# Side-chain requirements for a minibinder against an Rrf2-family transcriptional regulator

The target, an Rrf2-family transcriptional regulator from the Terrabacteria group, has the sequence: MNHQYAVAVHILSLLDHQPASSSEELAGSVGVHPVVIRTVTGLLRRAGLLETRRGVPGARLARPPREITLLDVYRAVNAPEQMLKHHPRPNVACPVGANIQAVLDATSRRAQDALEAELAAHSLGDVLGDLQTRIEQMSAPTAD

The starting design, a helical minibinder of 76 residues, has the sequence: SEERVRQMLMQADQHIFVASRLVEQGDLKRAKRMIRRAKRIMKKIAKRDVPKAVKKTLKRYKRFLKRIEKEIKKKS

Here is the predicted structure of the unmutated complex.
């Protein structure tokens, strides 16, 4: 899993209720350097998950959280299709080396498909709902 | 003391977040309660001798609360 994925989900969660937050403000909340914030928000903008408006500082979500899947976020911040990397191509003169590469590629594709299916099943809206539940449980300490 | 202000800002942020969610869900009564809690914390922070960065954060939180209150009026 790309480290930028977790940062991206965190940024989107903050911007849902704090639109137009600066890179410095987001960096303080996420716990990373502002350059990381600018890099990740750039990826999210290019993917159509964030938008900016002329004359308005900062960014806001381009569509409702329930319409943003975690797969959308994953793809926005990851360049390679396969999450799992494998060895450089082995010596093709070795029959095991030639065949092991094909076997590992097939396994890697299946693992990637399962990952993407799981991420597609969940939205940023689900994340925010879970976050709300946790915060409300912390704020309602005593009825039990 | 810096840690206490940071914790208070985090608590205010949490109330603003929950208020925003409750408005989206149509629970305006609880949303208004969360707004009052956020404002109470922000008032306590404003009475302290705090850095300029904290004052900017309070201004930003006030802007967010006004947006939420506007949404409540539209849904009332």
């Amino acid at each position: 899993m790309n480290h930028q994925y977790a940062v991206a989900v965190h940024i989107l969660s903050l911007l849902d209720h704090q639109p137009a937050s600066s890179s410095e403000e987001l960096a303080g909340s996420v716990g990373v350097h502002p350059v990381v914030i600018r890099t990740v928000t750039g990826l999210l903008r290019r993917a159509g998950l964030l938008e900016t408006r002329r004359g308005v500082p900062g960014a806001r979500l381009a569509r409702p959280p329930r319409e943003i899947t975690l797969l959308d976020v994953y793809r926005a911040v990851n360049a390679p299709e396969q999450m799992l990397k494998h060895h450089p191509r082995p010596n093709v003169a070795c029959p095991v080396g030639a065949n092991i590469q094909a076997v590992l590629d097939a396994t890697s594709r299946r693992a990637q498909d399962a990952l993407e299916a799981e991420l597609a099943a969940h939205s940023l809206g689900d994340v925010l709902g879970d976050l709300q539940t946790r915060i409300e449980q912390m704020s309602a300490p005593t009825a039990d | 003391s810096e840690e206490r202000v940071r914790q208070m800002l985090m608590q205010a942020d949490q109330h603003i977040f929950v208020a925003s969610r409750l408005v989206e869900q149509g629970d305006l009564k609880r949303a208004k309660r969360m707004i009052r809690r956020a404002k109470r914390i922000m008032k306590k922070i404003a009475k302290r001798d705090v850095p300029k960065a904290v004052k900017k954060t309070l201004k930003r939180y006030k802007r967010f609360l006004k947006r939420i209150e506007k949404e409540i009026k539209k849904k009332s």

The site on the target has two parts. One is a helical face carrying the hydrophobic L128, L131 and I135 alongside the polar Q132 and E136. The other is largely polar, comprising helical D16, H17 and E25 and the loop from Q18 to S21.

In the starting design, the binder's first helix spans both parts. Its F17 lies between target H17 and the hydrophobic face, its D13 hydrogen-bonds to target H17 and Q18, and its R21 and Q25 hydrogen-bond to target Q132. The second helix contributes a salt bridge from R30 to target E136, while the third presents R60, F64 and R67 to the target's loop and E25.

Each trial modifies the best design so far, called the incumbent. All structures and effects on binding described here are computational estimates that only experiment could confirm.

## 1. D13L/L22A

With D13L/L22A, both in the first helix, the modelled interaction gets much weaker. Binder D13 hydrogen-bonds to target H17 and Q18 in the incumbent, whereas L22 only grazes target Q132 and E136. Leucine cannot supply those hydrogen bonds, which is a plausible cause. However, the variant cannot be placed reliably on the target, and the two substitutions are not separated.

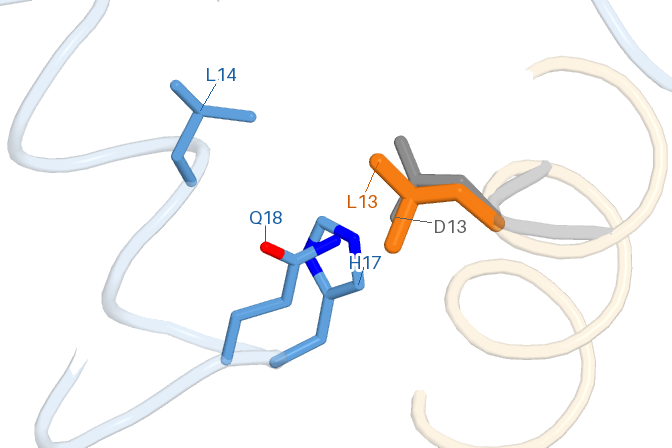
D13L near target L14, H17 and Q18, with the variant laid onto the earlier pose, the old side chain in gray, the new one in orange and target residues in blue. Only one of the repeated predictions is pictured each time, with dashes for its possible hydrogen bonds; some don't hold up in repeat predictions, and the text doesn't count them.

## 2. F17Y/R60M/Y61R/F64R

The combination F17Y/R60M/Y61R/F64R greatly weakens the modelled interaction and leaves the binding position uncertain. Binder F17 normally sits among target H17, L128, L131, Q132 and I135, where the hydroxyl of tyrosine may be hard to accommodate. In the third helix, methionine cannot keep the salt bridge from R60 to target E25, and arginines replace the rings of F64, which rests against target Q18, and Y61, which scarcely reaches it. Any of these changes could contribute.

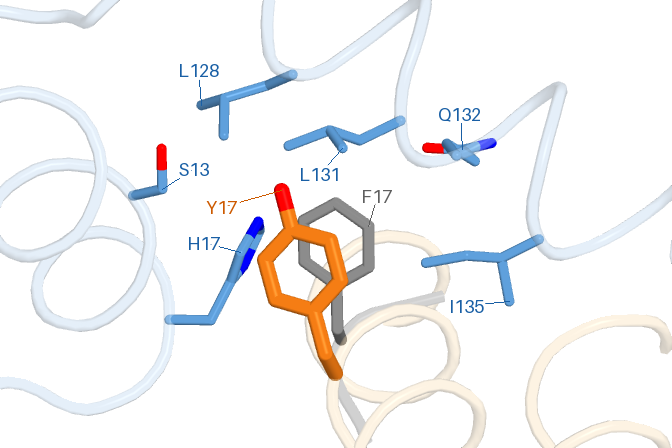
F17Y shown with target S13, H17, L128, L131, Q132 and I135.

## 3. I16V/R21P/R60K/F64V

After I16V/R21P/R60K/F64V, the modelled interaction is far weaker, and no dependable complex emerges. Proline is a likely contributor, since it disrupts helical backbone hydrogen bonding and replaces binder R21, which lies along target L128 and bonds to Q132. The binder's side chains at 60 and 64 also become shorter where they meet target E25 and Q18. Binder I16 has only marginal contact with target H17 to lose.

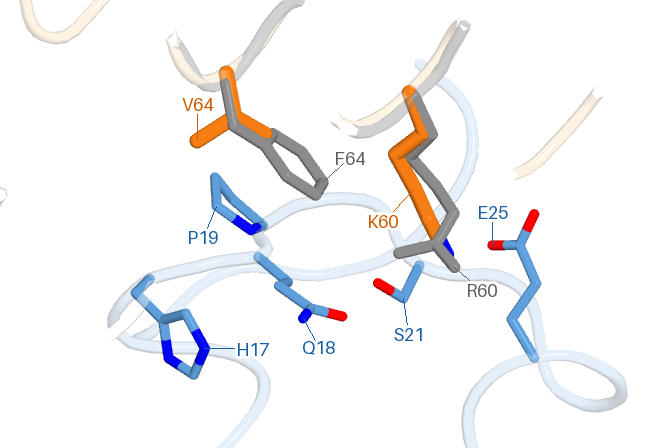
R60K/F64V laid onto the earlier pose, beside target H17, Q18, P19, S21 and E25.

## 4. V18L/S20N

With V18L/S20N, both in the first helix, the modelled interaction gets stronger, and this variant becomes the incumbent. Binder V18 touches target I135 and E136, while the longer leucine meets Q132 and I135. Binder S20 hardly reaches target H17, but asparagine rests against it and hydrogen-bonds to both the side chain and backbone of target D16.

Elsewhere, binder I16 settles against target H17, and binder R21 loses its hydrogen bond to target Q132. Added reach may help at both substituted positions, though this trial cannot divide the credit.

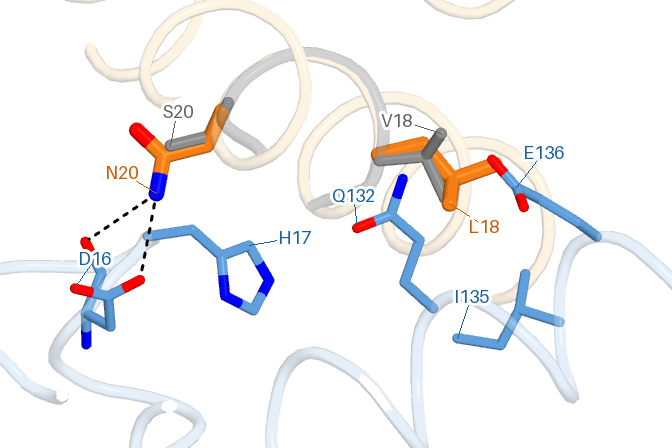
V18L/S20N with target D16, H17, Q132, I135 and E136.

## 5. F17N

The single substitution F17N makes the modelled interaction much weaker. The binder's phenyl ring connects target H17 with L128, L131, Q132 and I135, and with asparagine in its place no reliable binding arrangement is found. A small polar amide presumably cannot cover this mostly hydrophobic surface. Because nothing else is substituted, the loss belongs to position 17.

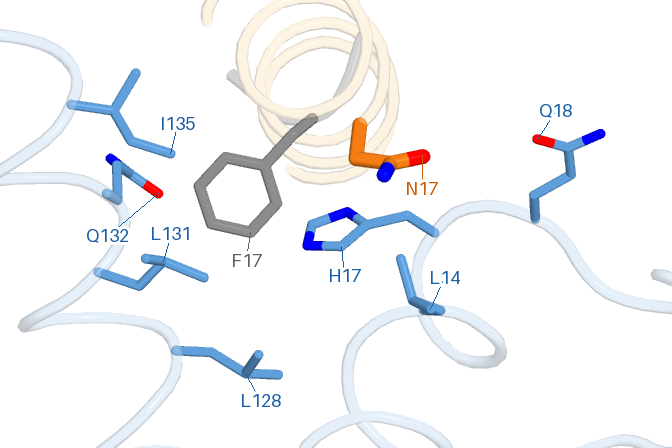
F17N among target L14, H17, Q18, L128, L131, Q132 and I135.

## 6. E3A/N20S/K44R/R60M

A weaker modelled interaction follows from E3A/N20S/K44R/R60M. Binder positions 3 and 44 make no persistent contact with the target before or after. Serine at 20 still touches target H17 but gives up the hydrogen bonds to D16. Methionine at 60 remains against target E25 without arginine's salt bridge or its hydrogen bond, which in this incumbent goes to target S21.

Binder D13 also loses its bonds to target H17 and Q18, and binder I16 its contact with H17. New links from binder R21 to target Q132 and from binder R63 to target E25 apparently do not compensate.

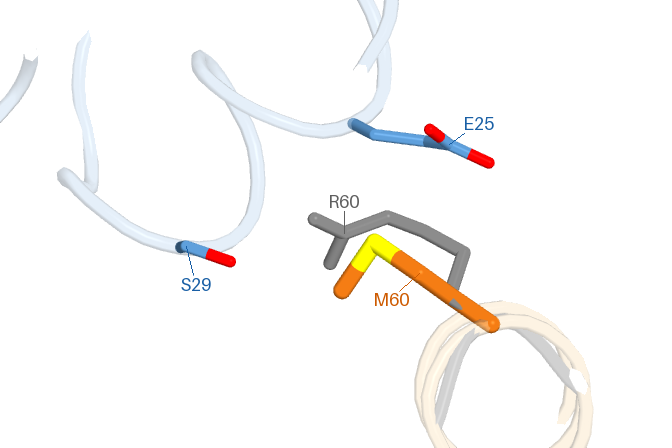
R60M near target E25 and S29, with the old binder laid onto the new pose.

## 7. Q14M/R60M

Under Q14M/R60M, the modelled interaction weakens sharply. Methionine at binder position 14 touches target I135, as glutamine does, while methionine at 60 again forfeits the polar bonds to target S21 and E25. Binder F64 loses contact with target P19, and binder R21 regains its bond to target Q132. The lost polar bonds may matter, but the contacts do not explain why the decline exceeds that in trial 6.

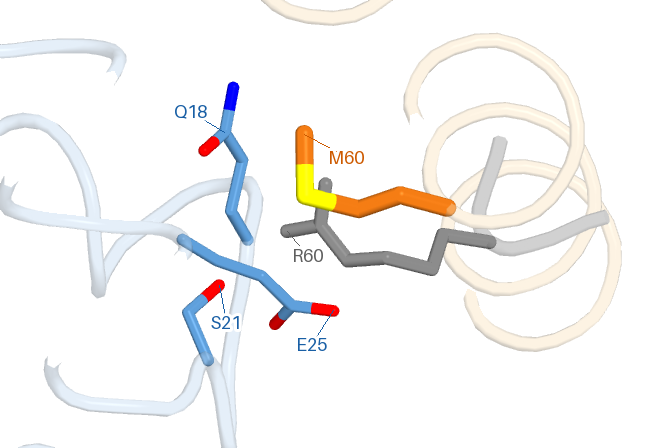
R60M beside target Q18, S21 and E25.

## 8. D13H/Q14M/L22Y/R60M

The combination D13H/Q14M/L22Y/R60M strengthens the modelled interaction, and all four substitutions pass into the incumbent. Binder H13 preserves aspartate's hydrogen bonds to target H17 and Q18. Binder M14 now extends beyond target I135 to M138 and S139, and Y22 hydrogen-bonds to target E136, which leucine only brushes.

Binder M60 lacks arginine's polar bonds, but R63 takes up a salt bridge with target E25, and R21 bonds to target Q132. The binder loses the R30 salt bridge to target E136, along with the contacts of I16 with target H17 and of F64 with target P19.

This variant differs from that of trial 7 only by D13H/L22Y, so one or both of these substitutions reverse the outcome. Whether the methionines help in their new context remains unresolved.

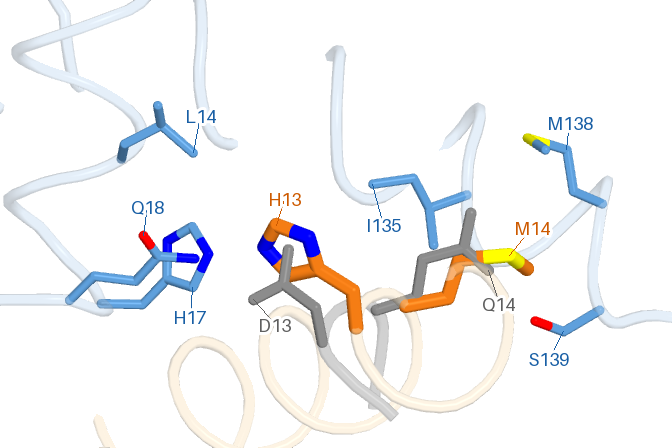
D13H/Q14M with target L14, H17, Q18, I135, M138 and S139.

## 9. R21Q

R21Q leaves the modelled interaction weaker. Glutamine at this first-helix position keeps the hydrogen bond to target Q132 and stays against it, but no longer reaches target L128. Arginine's value here therefore seems to include its length, which lets it cover a hydrophobic neighbor while making a polar bond.

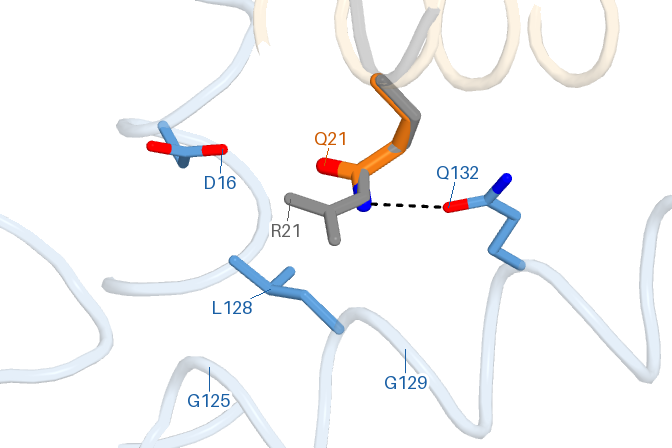
R21Q with target D16, G125, L128, G129 and Q132.

## 10. H13F/L18P/F64Y/R67E

With H13F/L18P/F64Y/R67E, the modelled interaction becomes far weaker, and the binder has no well-defined placement. Phenylalanine cannot reproduce the hydrogen bonds from binder H13 to target H17 and Q18. Proline may distort the first helix just where L18 meets target Q132, I135 and E136. The third-helix substitutions alter the residues facing target Q18 and P19 as well, so no single cause can be assigned.

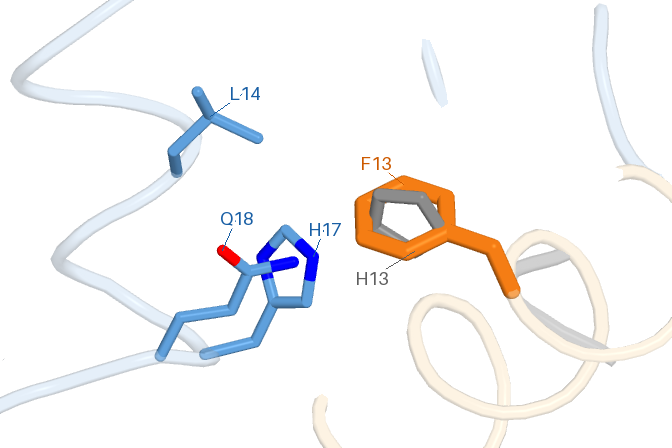
H13F laid onto the earlier pose, near target L14, H17 and Q18.

## 11. F17L/N20Y/Y22H/M60K

F17L/N20Y/Y22H/M60K yields a much weaker modelled interaction, with no trustworthy structure from which to read new contacts. Leucine at binder position 17 is hydrophobic but may not fill the ring's space between target H17 and I135. Tyrosine at 20 is far bulkier than the asparagine that bonds to target D16, and histidine at 22 may fall short of target E136. Lysine at 60 could in principle pair with target E25, but its individual effect is unknown.

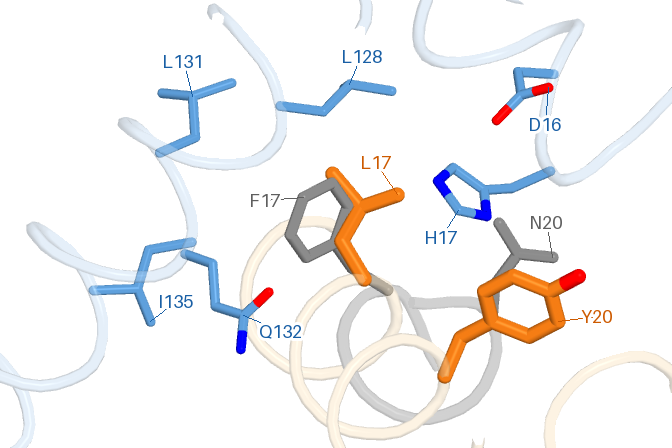
F17L/N20Y with target D16, H17, L128, L131, Q132 and I135.

## 12. F64N

The single substitution F64N makes the modelled interaction stronger and is carried forward. Asparagine lies against target Q18 just as phenylalanine does, and the contact changes occur around it. Binder M60 now also touches Q18, and binder R67 hydrogen-bonds to the backbone of target H17, although binder H13 loses its bond to Q18. A smaller, polar side chain may allow the third helix to fit more closely against the target's loop.

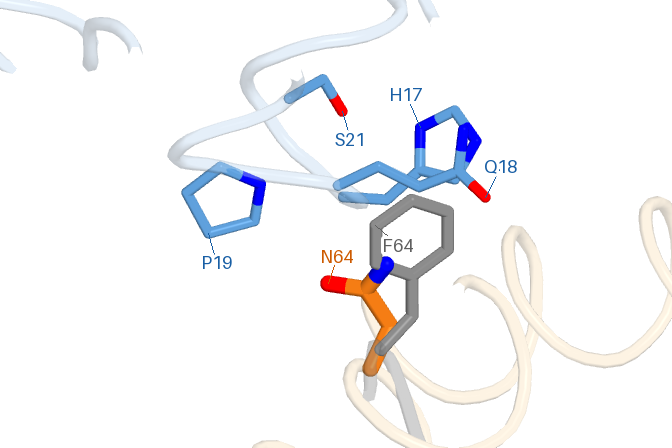
F64N beside target H17, Q18, P19 and S21.

## 13. Y61N

After Y61N, the modelled interaction is essentially unchanged, and the incumbent keeps its tyrosine. Either side chain at binder position 61 makes only glancing contact with target Q18. The position appears peripheral, which would explain why exchanging a ring for asparagine matters less here than at 17 or 64.

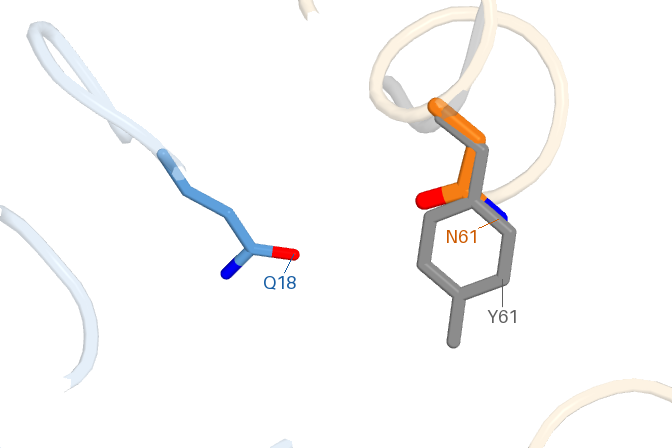
Y61N shown with target Q18.

## 14. M14F/F17W/Q25F/M60I

Introducing M14F/F17W/Q25F/M60I weakens the modelled interaction greatly, and the complex is no longer reliably predicted. Tryptophan may be too large for the space occupied by binder F17, particularly with another ring at 14 beside target I135. Phenylalanine at binder position 25 cannot hydrogen-bond to target Q132, and branched isoleucine replaces the flexible methionine that touches target Q18 and E25. Crowding is a reasonable interpretation, though none of these effects is isolated.

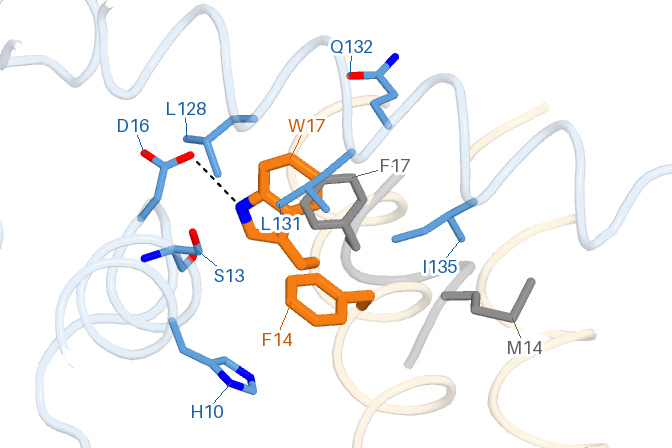
M14F/F17W with target H10, S13, D16, L128, L131, Q132 and I135.

## 15. N20Q/R67N

With N20Q/R67N, the modelled interaction gets weaker. Glutamine at binder position 20 still touches target H17 but loses the hydrogen bonds to D16, suggesting that an extra methylene misplaces the amide. Asparagine at 67 loses arginine's bond to the target H17 backbone and most of its contact with P19.

Binder R21 exchanges its hydrogen bond to target Q132 for a salt bridge with target D16, while target Q18 regains its bond to binder H13 and loses contact with binder M60. Either substitution could account for the net decline.

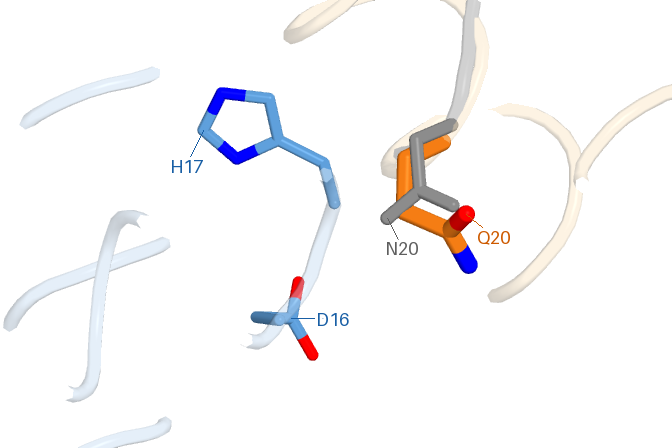
N20Q beside target D16 and H17.

## 16. L18V

L18V, which restores the starting residue, produces a far weaker modelled interaction. Binder L18 lies across target Q132, I135 and E136, whereas valine retains only E136. The longer side chain appears necessary to cover this stretch of helix in the present design. The result supports a role for leucine in the gain of trial 4, although the background has since changed.

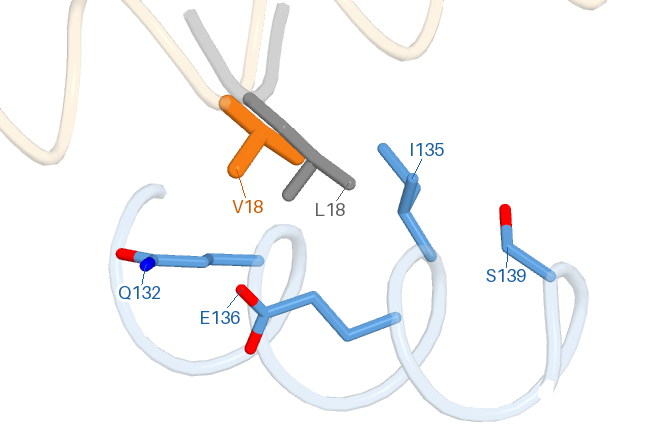
L18V with target Q132, I135, E136 and S139.

## 17. M60D

M60D weakens the modelled interaction. Binder M60 rests against target Q18 and E25, while aspartate loses the Q18 contact and brings a negative charge close to that of E25. Repulsion is the likely explanation, and a restored hydrogen bond from binder H13 to target Q18 does not appear to offset it.

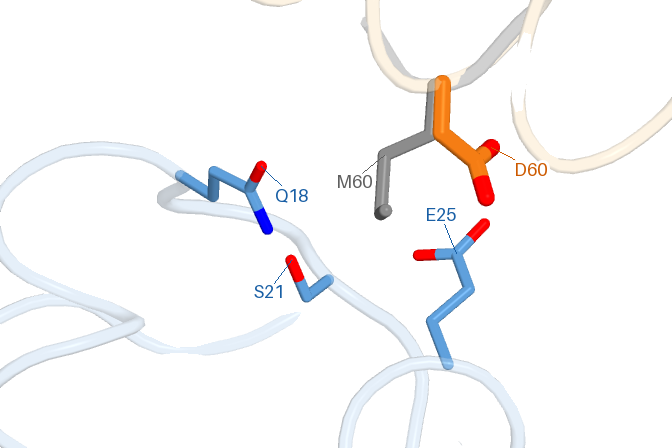
M60D near target Q18, S21 and E25.

## The resulting design and the target's preferences

The best design overall is that of trial 12, whose modelled interaction is far stronger than that of the starting design and whose interface is predicted with confidence.

It carries D13H/Q14M/V18L/S20N/L22Y/R60M/F64N, giving the sequence: SEERVRQMLMQAHMHIFLANRYVEQGDLKRAKRMIRRAKRIMKKIAKRDVPKAVKKTLKMYKRNLKRIEKEIKKKS

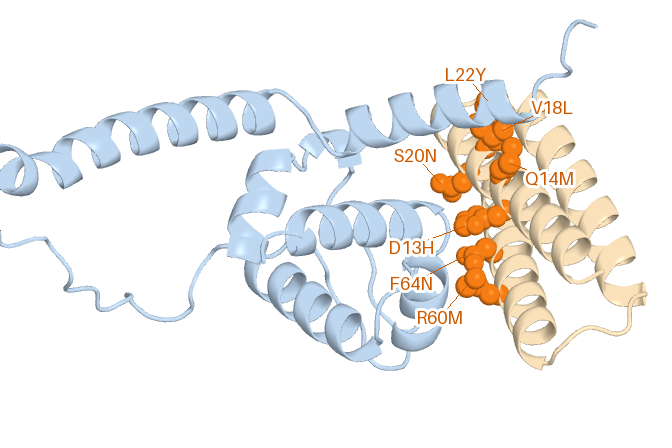
The whole final complex, with the target in pale blue, the binder in pale orange and the side chains that differ from the start as orange spheres.

The predictions favor a hydrophobic center on the binder's first helix, with phenylalanine at 17 and leucine at 18 covering the region around target I135, and a long arginine at 21 reaching target L128 and Q132. Single substitutions support each of these choices. Around that center, the favored design has histidine at 13 bonding to target H17, asparagine at 20 bonding to D16, tyrosine at 22 bonding to E136, and methionine at 14 extending toward M138. The evidence for these comes only from combinations.

On the third helix, the predictions favor a small polar asparagine over phenylalanine at 64, facing target Q18. The best design also keeps arginine at 67 against the target's loop and meets target E25 with methionine at 60 and arginine at 63, while position 61 appears tolerant.

The predictions argue most directly against a small polar residue at binder position 17, shorter side chains at 18 or 21, and a negative charge at 60. Prolines in the first helix, nonpolar residues at 13 and other replacements for F17 also seem best avoided, although each is tested only alongside other substitutions.